Designing a minibinder against a Salinisphaera DUF2267 protein

A tyrosine sits midway along a helix of the target, a DUF2267 domain-containing protein from Salinisphaera, and a 91-residue minibinder lays one of its own helices against it. Every structure and every effect on binding described here is predicted by computation, and none is measured.

Target sequence: MQTETLTAAVHNSCPDLDAQRVAQCTLITLDALGEHLSTETGDRVASGLPDDAAGALRSGSRRADTTGESVKIGVFLDKVRTRTELPPEQADSLTYAVAITLAHMLDESRVQLLRDRLPSELDRLFRD

Starting binder sequence: SDEFDRFLRELEERIRARMGRMDREDFVILVYRRVFRNRVQIPRMSSRREGDRRVYEYILRQGDSEGVAVLVFRRDGDRKVLEEVRVRRLN

Predicted structure:
Amino acid sequence: MQTETLTAAVHNSCPDLDAQRVAQCTLITLDALGEHLSTETGDRVASGLPDDAAGALRSGSRRADTTGESVKIGVFLDKVRTRTELPPEQADSLTYAVAITLAHMLDESRVQLLRDRLPSELDRLFRD
Amino acid sequence: SDEFDRFLRELEERIRARMGRMDREDFVILVYRRVFRNRVQIPRMSSRREGDRRVYEYILRQGDSEGVAVLVFRRDGDRKVLEEVRVRRLN
Repeated sequence: MQTETLTAAVHNSCPDLDAQRVAQCTLITLDALGEHLSTETGDRVASGLPDDAAGALRSGSRRADTTGESVKIGVFLDKVRTRTELPPEQADSLTYAVAITLAHMLDESRVQLLRDRLPSELDRLFRD
Repeated sequence: SDEFDRFLRELEERIRARMGRMDREDFVILVYRRVFRNRVQIPRMSSRREGDRRVYEYILRQGDSEGVAVLVFRRDGDRKVLEEVRVRRLN
């Protein structure tokens, strides 16, 4: 799948943001998500993503190389709000759209890996 | 359209079926998941505090059809419990 297809799917859930802004903020969100994964998990998930998305996720996981602390969804949302500099409602909408698009795009084994390896509370973004 | 009307009914039905069983974040995720699966858009979303309640409002759009979902949460200790839901067609 191409990066344009991923960001188009995210944009469809957030149509009040312009497409270039959605693309930039999607990568910011993926980088932020990666900070909550080990390098190994980040690399395995990223191998199922288009190049730019994969690079963003790897960037976060390699930088932080995190072993799972409990992280409330609200804390993660605040991180995205701060880094994207979007109004809170738009940043939150973007965050949910990114998570749901990932869950749709990744194969079942990679989605299960995210559910298993993300910190408690963040794994809720990928549960059915 | 009939498709959008069905989406609105099913959204409300799924939310009502889960009242008392899920917290606020779970309901928000449910809304976005249903929107994604049904090719519905959320052109505007807002929230406001009304005393010990927080009201979430989602404008829903599919083509020319518009609807609104209103979810009212109340604080119960550390949890936010869904107290009320209304989903309706606007046009």

That tyrosine is the target's Tyr96. Its helix also carries Glu89, Ser93, Ala97, Ile100, Thr101 and His104, and the binder's second helix, strands and loops reach across this surface and its surroundings. Each candidate changes the template, meaning the best design so far, and is compared with it. All changes are in the binder.

1. Q: The binder's Asp23, in a loop, forms a salt bridge with the target's Arg124, while Val28, in helix 2, rests against the target's Tyr96. What do D23Q and V28W do together? A: The candidate is predicted to bind much more weakly. No reliable bound arrangement emerges, so its contacts cannot be read. The lost charge or the bulky tryptophan could be responsible, or both.

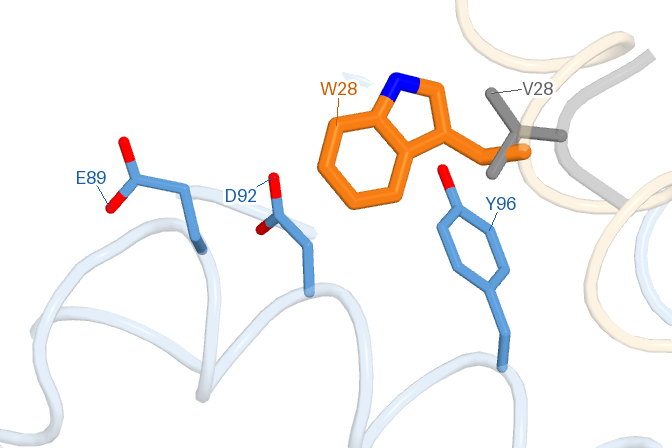
V28W near the target's Glu89, Asp92 and Tyr96, with the old side chain gray, the new one orange and target residues blue. Throughout, dashed lines are the polar contacts of just the one model drawn; some don't hold up in repeat predictions, and the text doesn't count them.

2. Q: The binder's loop residue Pro43 grazes the target's Pro15 and Asp16. How does P43N fare? A: Predicted binding is reduced. Asn43 only brushes Pro15. Salt bridges appear from the binder's Arg37 and Arg54 to the target's Asp128 and Glu89, and Tyr32 reaches the target's Ser13. However, the binder's Ile29 leaves Arg124 and its Gln41 leaves Pro15. Proline restricts the backbone, so it may help hold this loop in position.

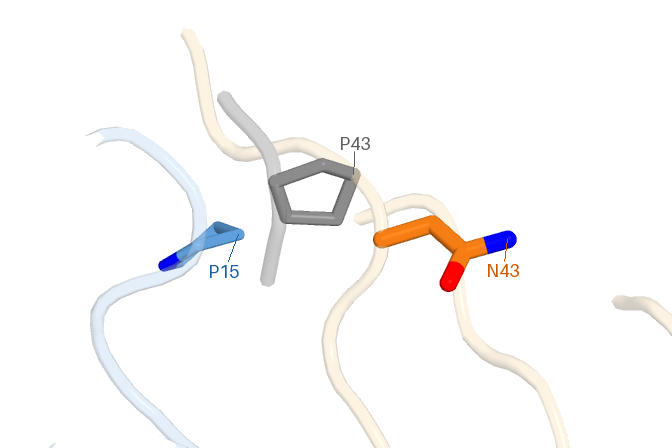
P43N beside the target's Pro15.

3. Q: Glu25, in binder helix 2, lies against the target's Ile73, and Pro43 skims Pro15 and Asp16. What follows from E25Q with P43V? A: The modelled interaction gets much weaker. Gln25 makes only glancing contact with the target's Ile73, Leu77, Tyr96 and Arg124, and Val43 skims what proline did. The binder's Gln41 lets go of the target's Asn12, and Ile29 again leaves Arg124. A loosened loop is plausible, but the two changes cannot be separated.

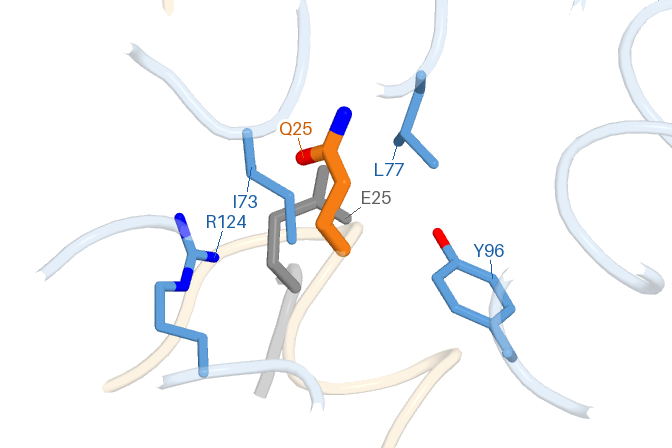
E25Q with the target's Ile73, Leu77, Tyr96 and Arg124.

4. Q: Tyr32, in binder helix 2, hydrogen-bonds to the target's Ser93 and packs against both Ser93 and Tyr96. What is the effect of Y32V? A: It is predicted to diminish binding sharply, and the complex can no longer be modelled with confidence. Valine is short and has no hydroxyl, so it probably neither fills the ring's space nor replaces the hydrogen bond.

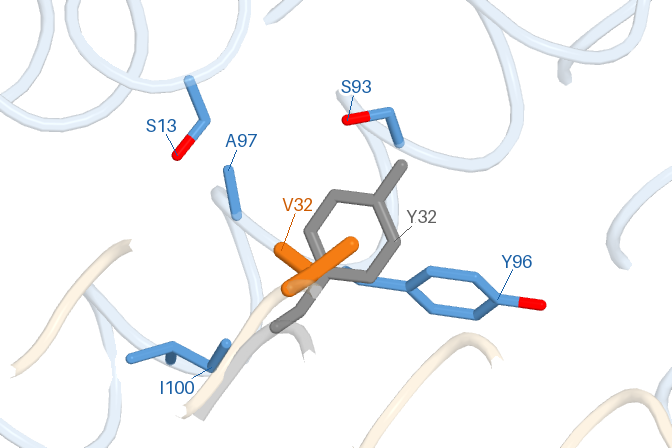
Y32V with the target's Ser13, Ser93, Tyr96, Ala97 and Ile100.

5. Q: With Tyr32 still bonded to Ser93 and lying against Tyr96 in the template, what does Y32R do? A: This candidate scores far below the template, again without a dependable binding pose. Arginine has length and can donate hydrogen bonds, but a flexible, charged side chain seems a poor substitute for a rigid ring on this largely uncharged patch.

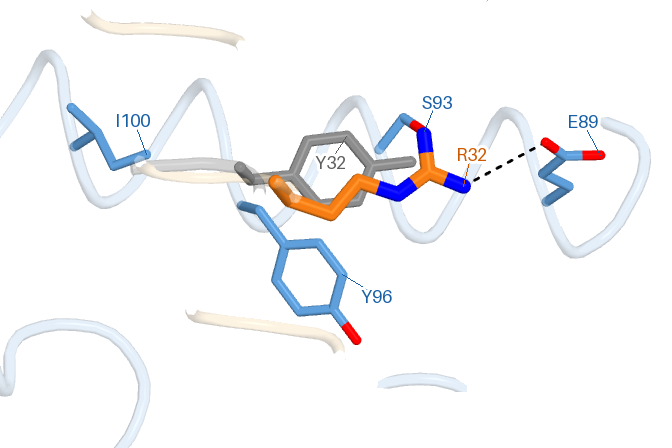
Y32R with the target's Glu89, Ser93, Tyr96 and Ile100.

6. Q: The binder's Asp23 pairs with Arg124, and its Val28 touches Tyr96. What about D23N and V28M? A: The pair is predicted to bind more weakly. Asn23 offers Arg124 a hydrogen bond in place of the salt bridge, and Met28 still meets Tyr96. The binder's Arg33 gains contact with Ile100, while Ile29 loses Arg124. Removing the charge may cost something, as may methionine's flexibility, but neither is tested alone.

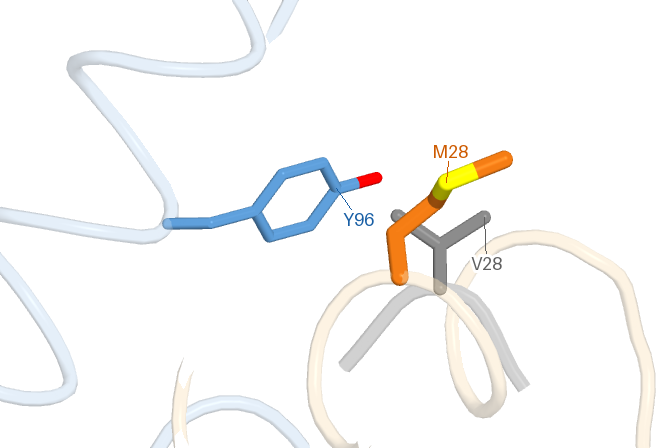
V28M beside the target's Tyr96.

7. Q: Asp2, in binder helix 1, has no lasting contact with the target, and Ser46, in strand 1, just reaches the target's Glu89. What comes of D2R and S46T? A: Predicted binding is improved, and both changes enter the template. Neither new residue touches the target consistently, so the contacts do not explain the gain. Threonine generally suits strands, and arginine shifts the binder's net charge, but either explanation is conjecture.

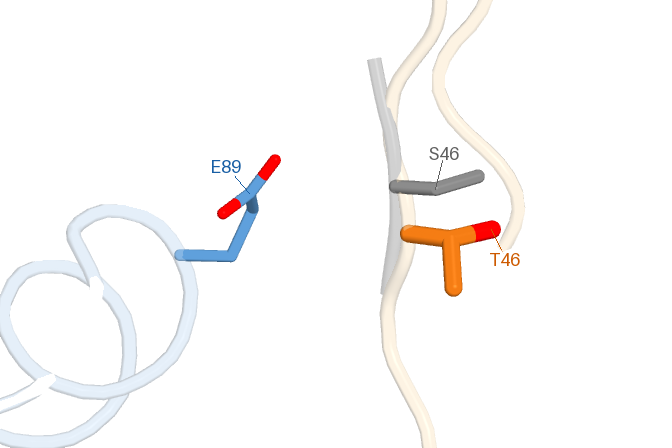
S46T near the target's Glu89.

8. Q: The binder's loop residue Met22 makes no regular target contact, whereas Tyr32 bonds to Ser93 and leans on Tyr96. How do M22L and Y32F perform? A: The modelled interaction gets far weaker. Phe32 keeps the packing on Ser93 and Tyr96 but cannot make the hydrogen bond, and Leu22 stays out of contact. The binder's Ser47 settles against Glu89, and Gln41 loses Pro15. The missing hydroxyl is the likelier cause, although M22L could contribute.

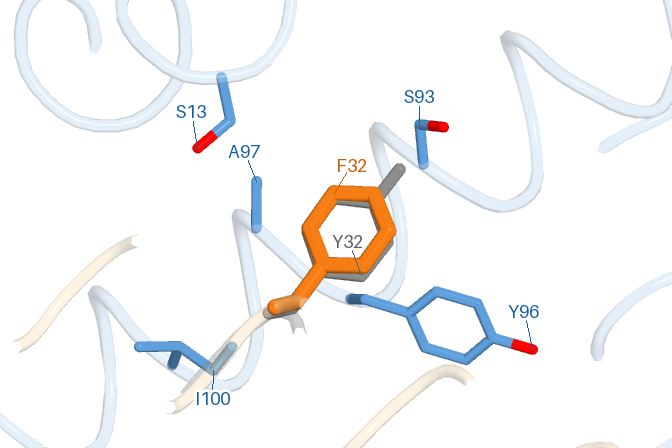
Y32F with the target's Ser13, Ser93, Tyr96, Ala97 and Ile100.

9. Q: Val72, in binder strand 3, does not engage the target. What happens when V72T accompanies Y32F, at the tyrosine touching Ser93 and Tyr96? A: Predicted binding is greatly reduced. Thr72 remains off the interface, and Phe32 again packs without bonding to Ser93. A similar loss with a different companion strengthens the suspicion that the hydroxyl matters.

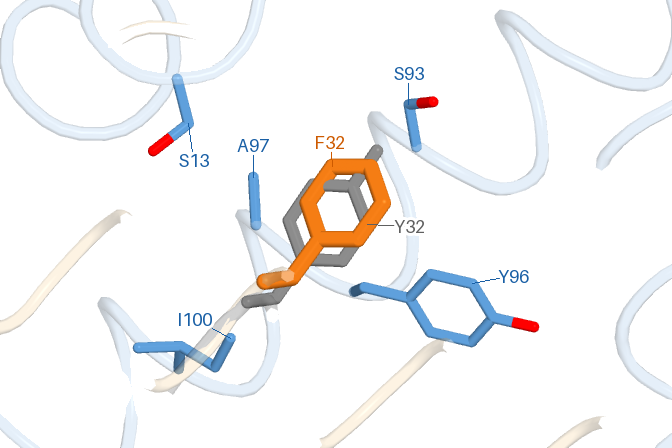
Y32F among the target's Ser13, Ser93, Tyr96, Ala97 and Ile100.

10. Q: In binder helix 2, Glu25 contacts Ile73, and Tyr32 contacts Ser93 and Tyr96. Where do E25Y and Y32N leave the design? A: It scores far below the template. Tyr25 covers the target's Ile73 and Leu77, and the binder's Asp26 gains a salt bridge to the target's Arg127. Asn32 touches Tyr96 but loses Ser93, suggesting that it is too short to put its polar group where the hydroxyl was. The effect of E25Y alone is unknown.

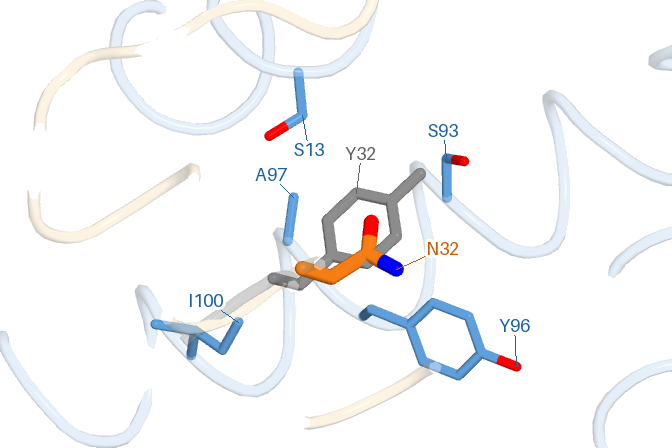
Y32N with the target's Ser13, Ser93, Tyr96, Ala97 and Ile100.

11. Q: Arg37, in binder helix 2, has no persistent partner on the target. What does R37L bring? A: Predicted binding is essentially unchanged, and the template keeps arginine. Leu37 does pack against the target's His104, but this contact, apparently at the rim of the site, seems to add little.

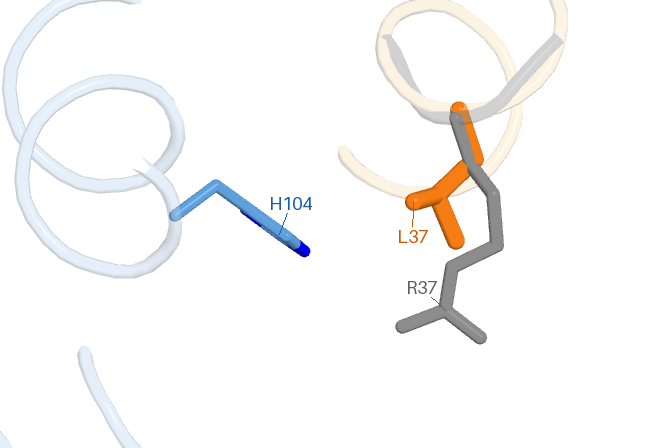
R37L beside the target's His104.

12. Q: Phe36, in binder helix 2, sits against the target's Ile100, Thr101 and His104. How does F36M compare? A: It is predicted to bind far more weakly. Met36 touches Ala97 and Ile100 but gives up Thr101 and His104. The binder's Gln41 also loses Asn12 and Pro15, while Arg37 finds a salt bridge with Asp128. Hydrophobicity alone appears insufficient: the broad ring probably spans this patch and helps seat the neighbouring loop.

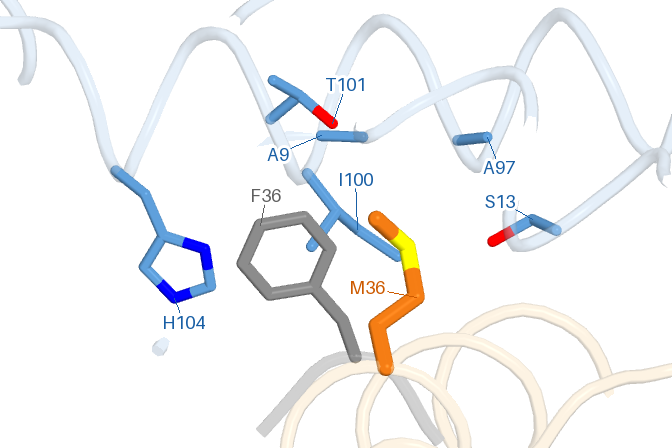
F36M with the target's Ala9, Ser13, Ala97, Ile100, Thr101 and His104.

13. Q: Lys80, in binder strand 4, has no stable target contact, while Tyr32 holds Ser93 and Tyr96. What results from Y32F with K80Y? A: Together they are predicted to diminish binding greatly. Tyr80 finds no partner, and Phe32 packs as before without the hydrogen bond. Y32F is never tested alone, but its poor showing with three different companions points to the lost hydroxyl as the common cause.

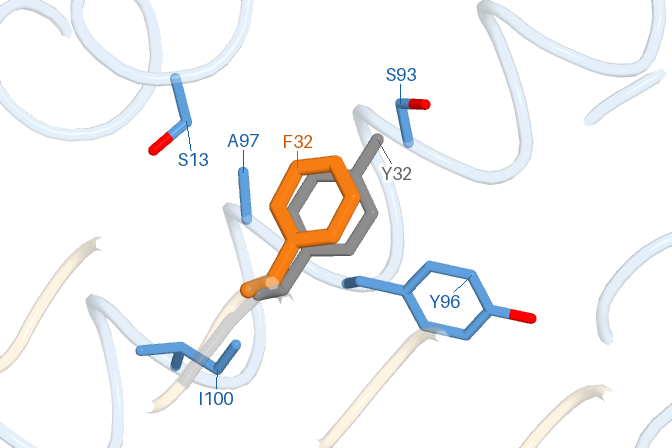
Y32F shown with the target's Ser13, Ser93, Tyr96, Ala97 and Ile100.

14. Q: Val35, in binder helix 2, makes no consistent target contact, and Ser47, in strand 1, hydrogen-bonds to the target's Glu89 in the current template. What do V35A and S47A do? A: The modelled interaction gets weaker. Ala47 touches Glu89 without the hydrogen bond, Ala35 remains out of contact, and the binder's Gln41 parts from Asn12. The loss may come from the missing serine hydroxyl, or from looser packing within the binder around the smaller Ala35.

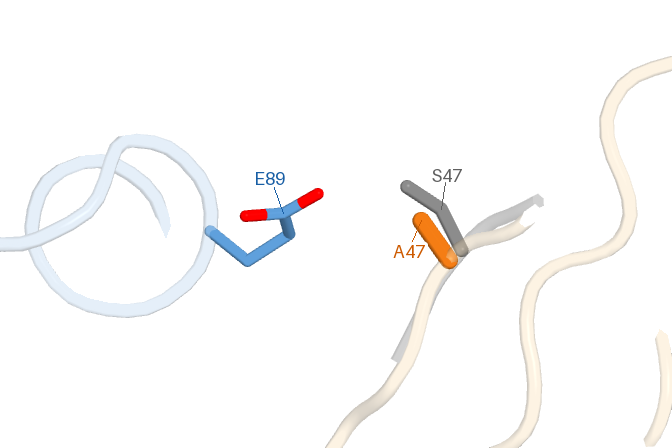
S47A beside the target's Glu89.

15. Q: Asp26, in binder helix 2, forms a salt bridge with Arg124, and Ser47 bonds to Glu89. How do D26E and S47V turn out? A: The candidate scores far below the template. Glu26 and Val47 still touch Arg124 and Glu89 respectively, but both polar links are gone. Glutamate keeps the charge, yet its extra carbon may misplace it, and valine has no side-chain donor. How the loss divides between them is unresolved.

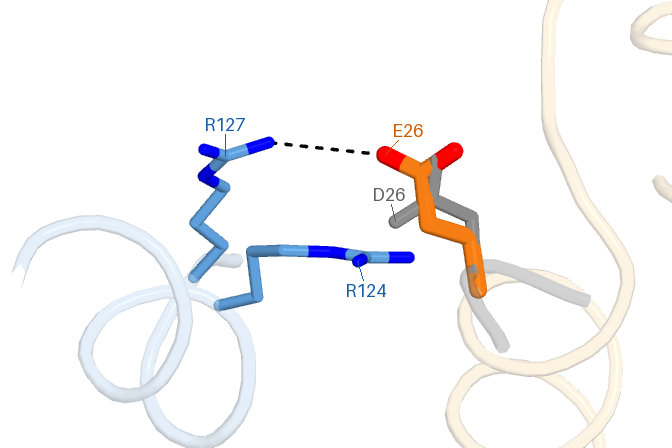
D26E with the target's Arg124 and Arg127.

16. Q: The binder's Val28 rests on the target's Tyr96. What is the outcome of V28I? A: It is predicted to bind more tightly and becomes the template. Ile28 packs on the same ring, and the backbone of the binder's Ser47 gains a hydrogen bond to Glu89. Isoleucine keeps valine's branching and adds one carbon, which may give a snugger fit. Tryptophan and methionine fared worse here, but each came with a change at Asp23, so a size limit is not established.

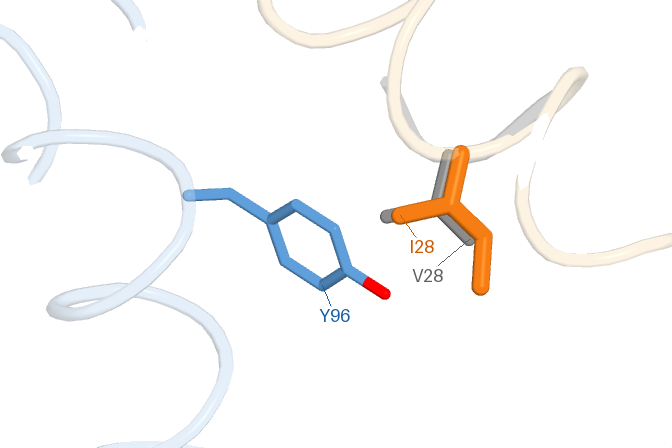
V28I beside the target's Tyr96.

17. Q: Arg39, in a binder loop, has no sustained contact with the target. What does R39N do? A: Predicted binding stays about the same, and the change is not kept. Asn39 makes no lasting contact either, so this position probably contributes little to the interface.

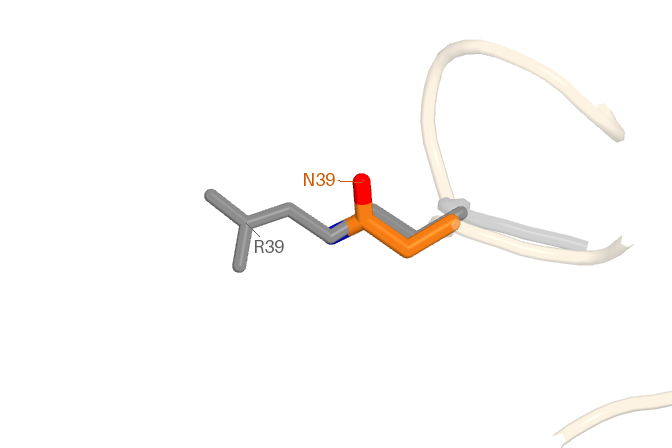
R39N, with no target residue close enough to be drawn.

The best design overall is candidate 16, which carries D2R, V28I and S46T. It scores above the starting design, and its interface is modelled with confidence.

Final binder sequence: SREFDRFLRELEERIRARMGRMDREDFIILVYRRVFRNRVQIPRMTSRREGDRRVYEYILRQGDSEGVAVLVFRRDGDRKVLEEVRVRRLN

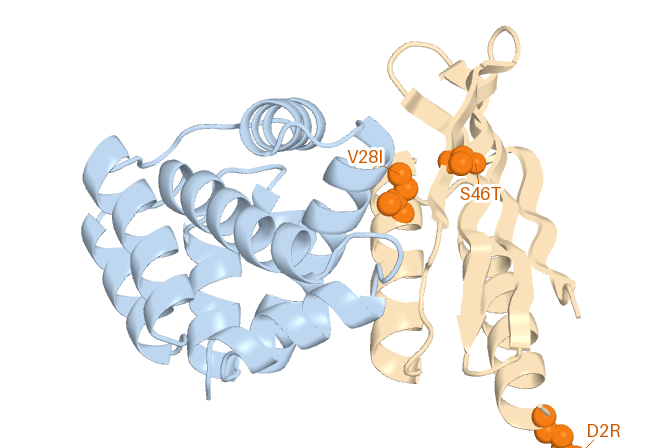
The whole final complex, with the target pale blue, the binder pale orange and side chains that differ from the start as orange spheres.

What, then, does this target want? The predictions favor a binder helix that presents tyrosine at position 32, packing on the target's Tyr96 and hydrogen-bonding to Ser93, and phenylalanine at 36, spanning Ile100, Thr101 and His104. They prefer isoleucine to valine at 28, also against Tyr96. The binder's Ile29 and Met45 pack against the target and its Arg33 bonds to the backbone of Arg127, though none of these is varied.

Around this centre, the predictions favor keeping proline at binder position 43, near the Gln41 that holds the target's Asn12 and Pro15. With less certainty, because these changes come in pairs, they favor aspartates at 23 and 26 facing Arg124, glutamate at 25 against Ile73, and serine at 47 beside Glu89. Arg2 and Thr46 are favored together for reasons the contacts leave open, while positions 37 and 39 tolerate the substitutions tried.

The predictions argue against removing the ring or hydroxyl at 32, exchanging the ring at 36 for a flexible chain, or counting on new peripheral contacts to make up for lost central ones.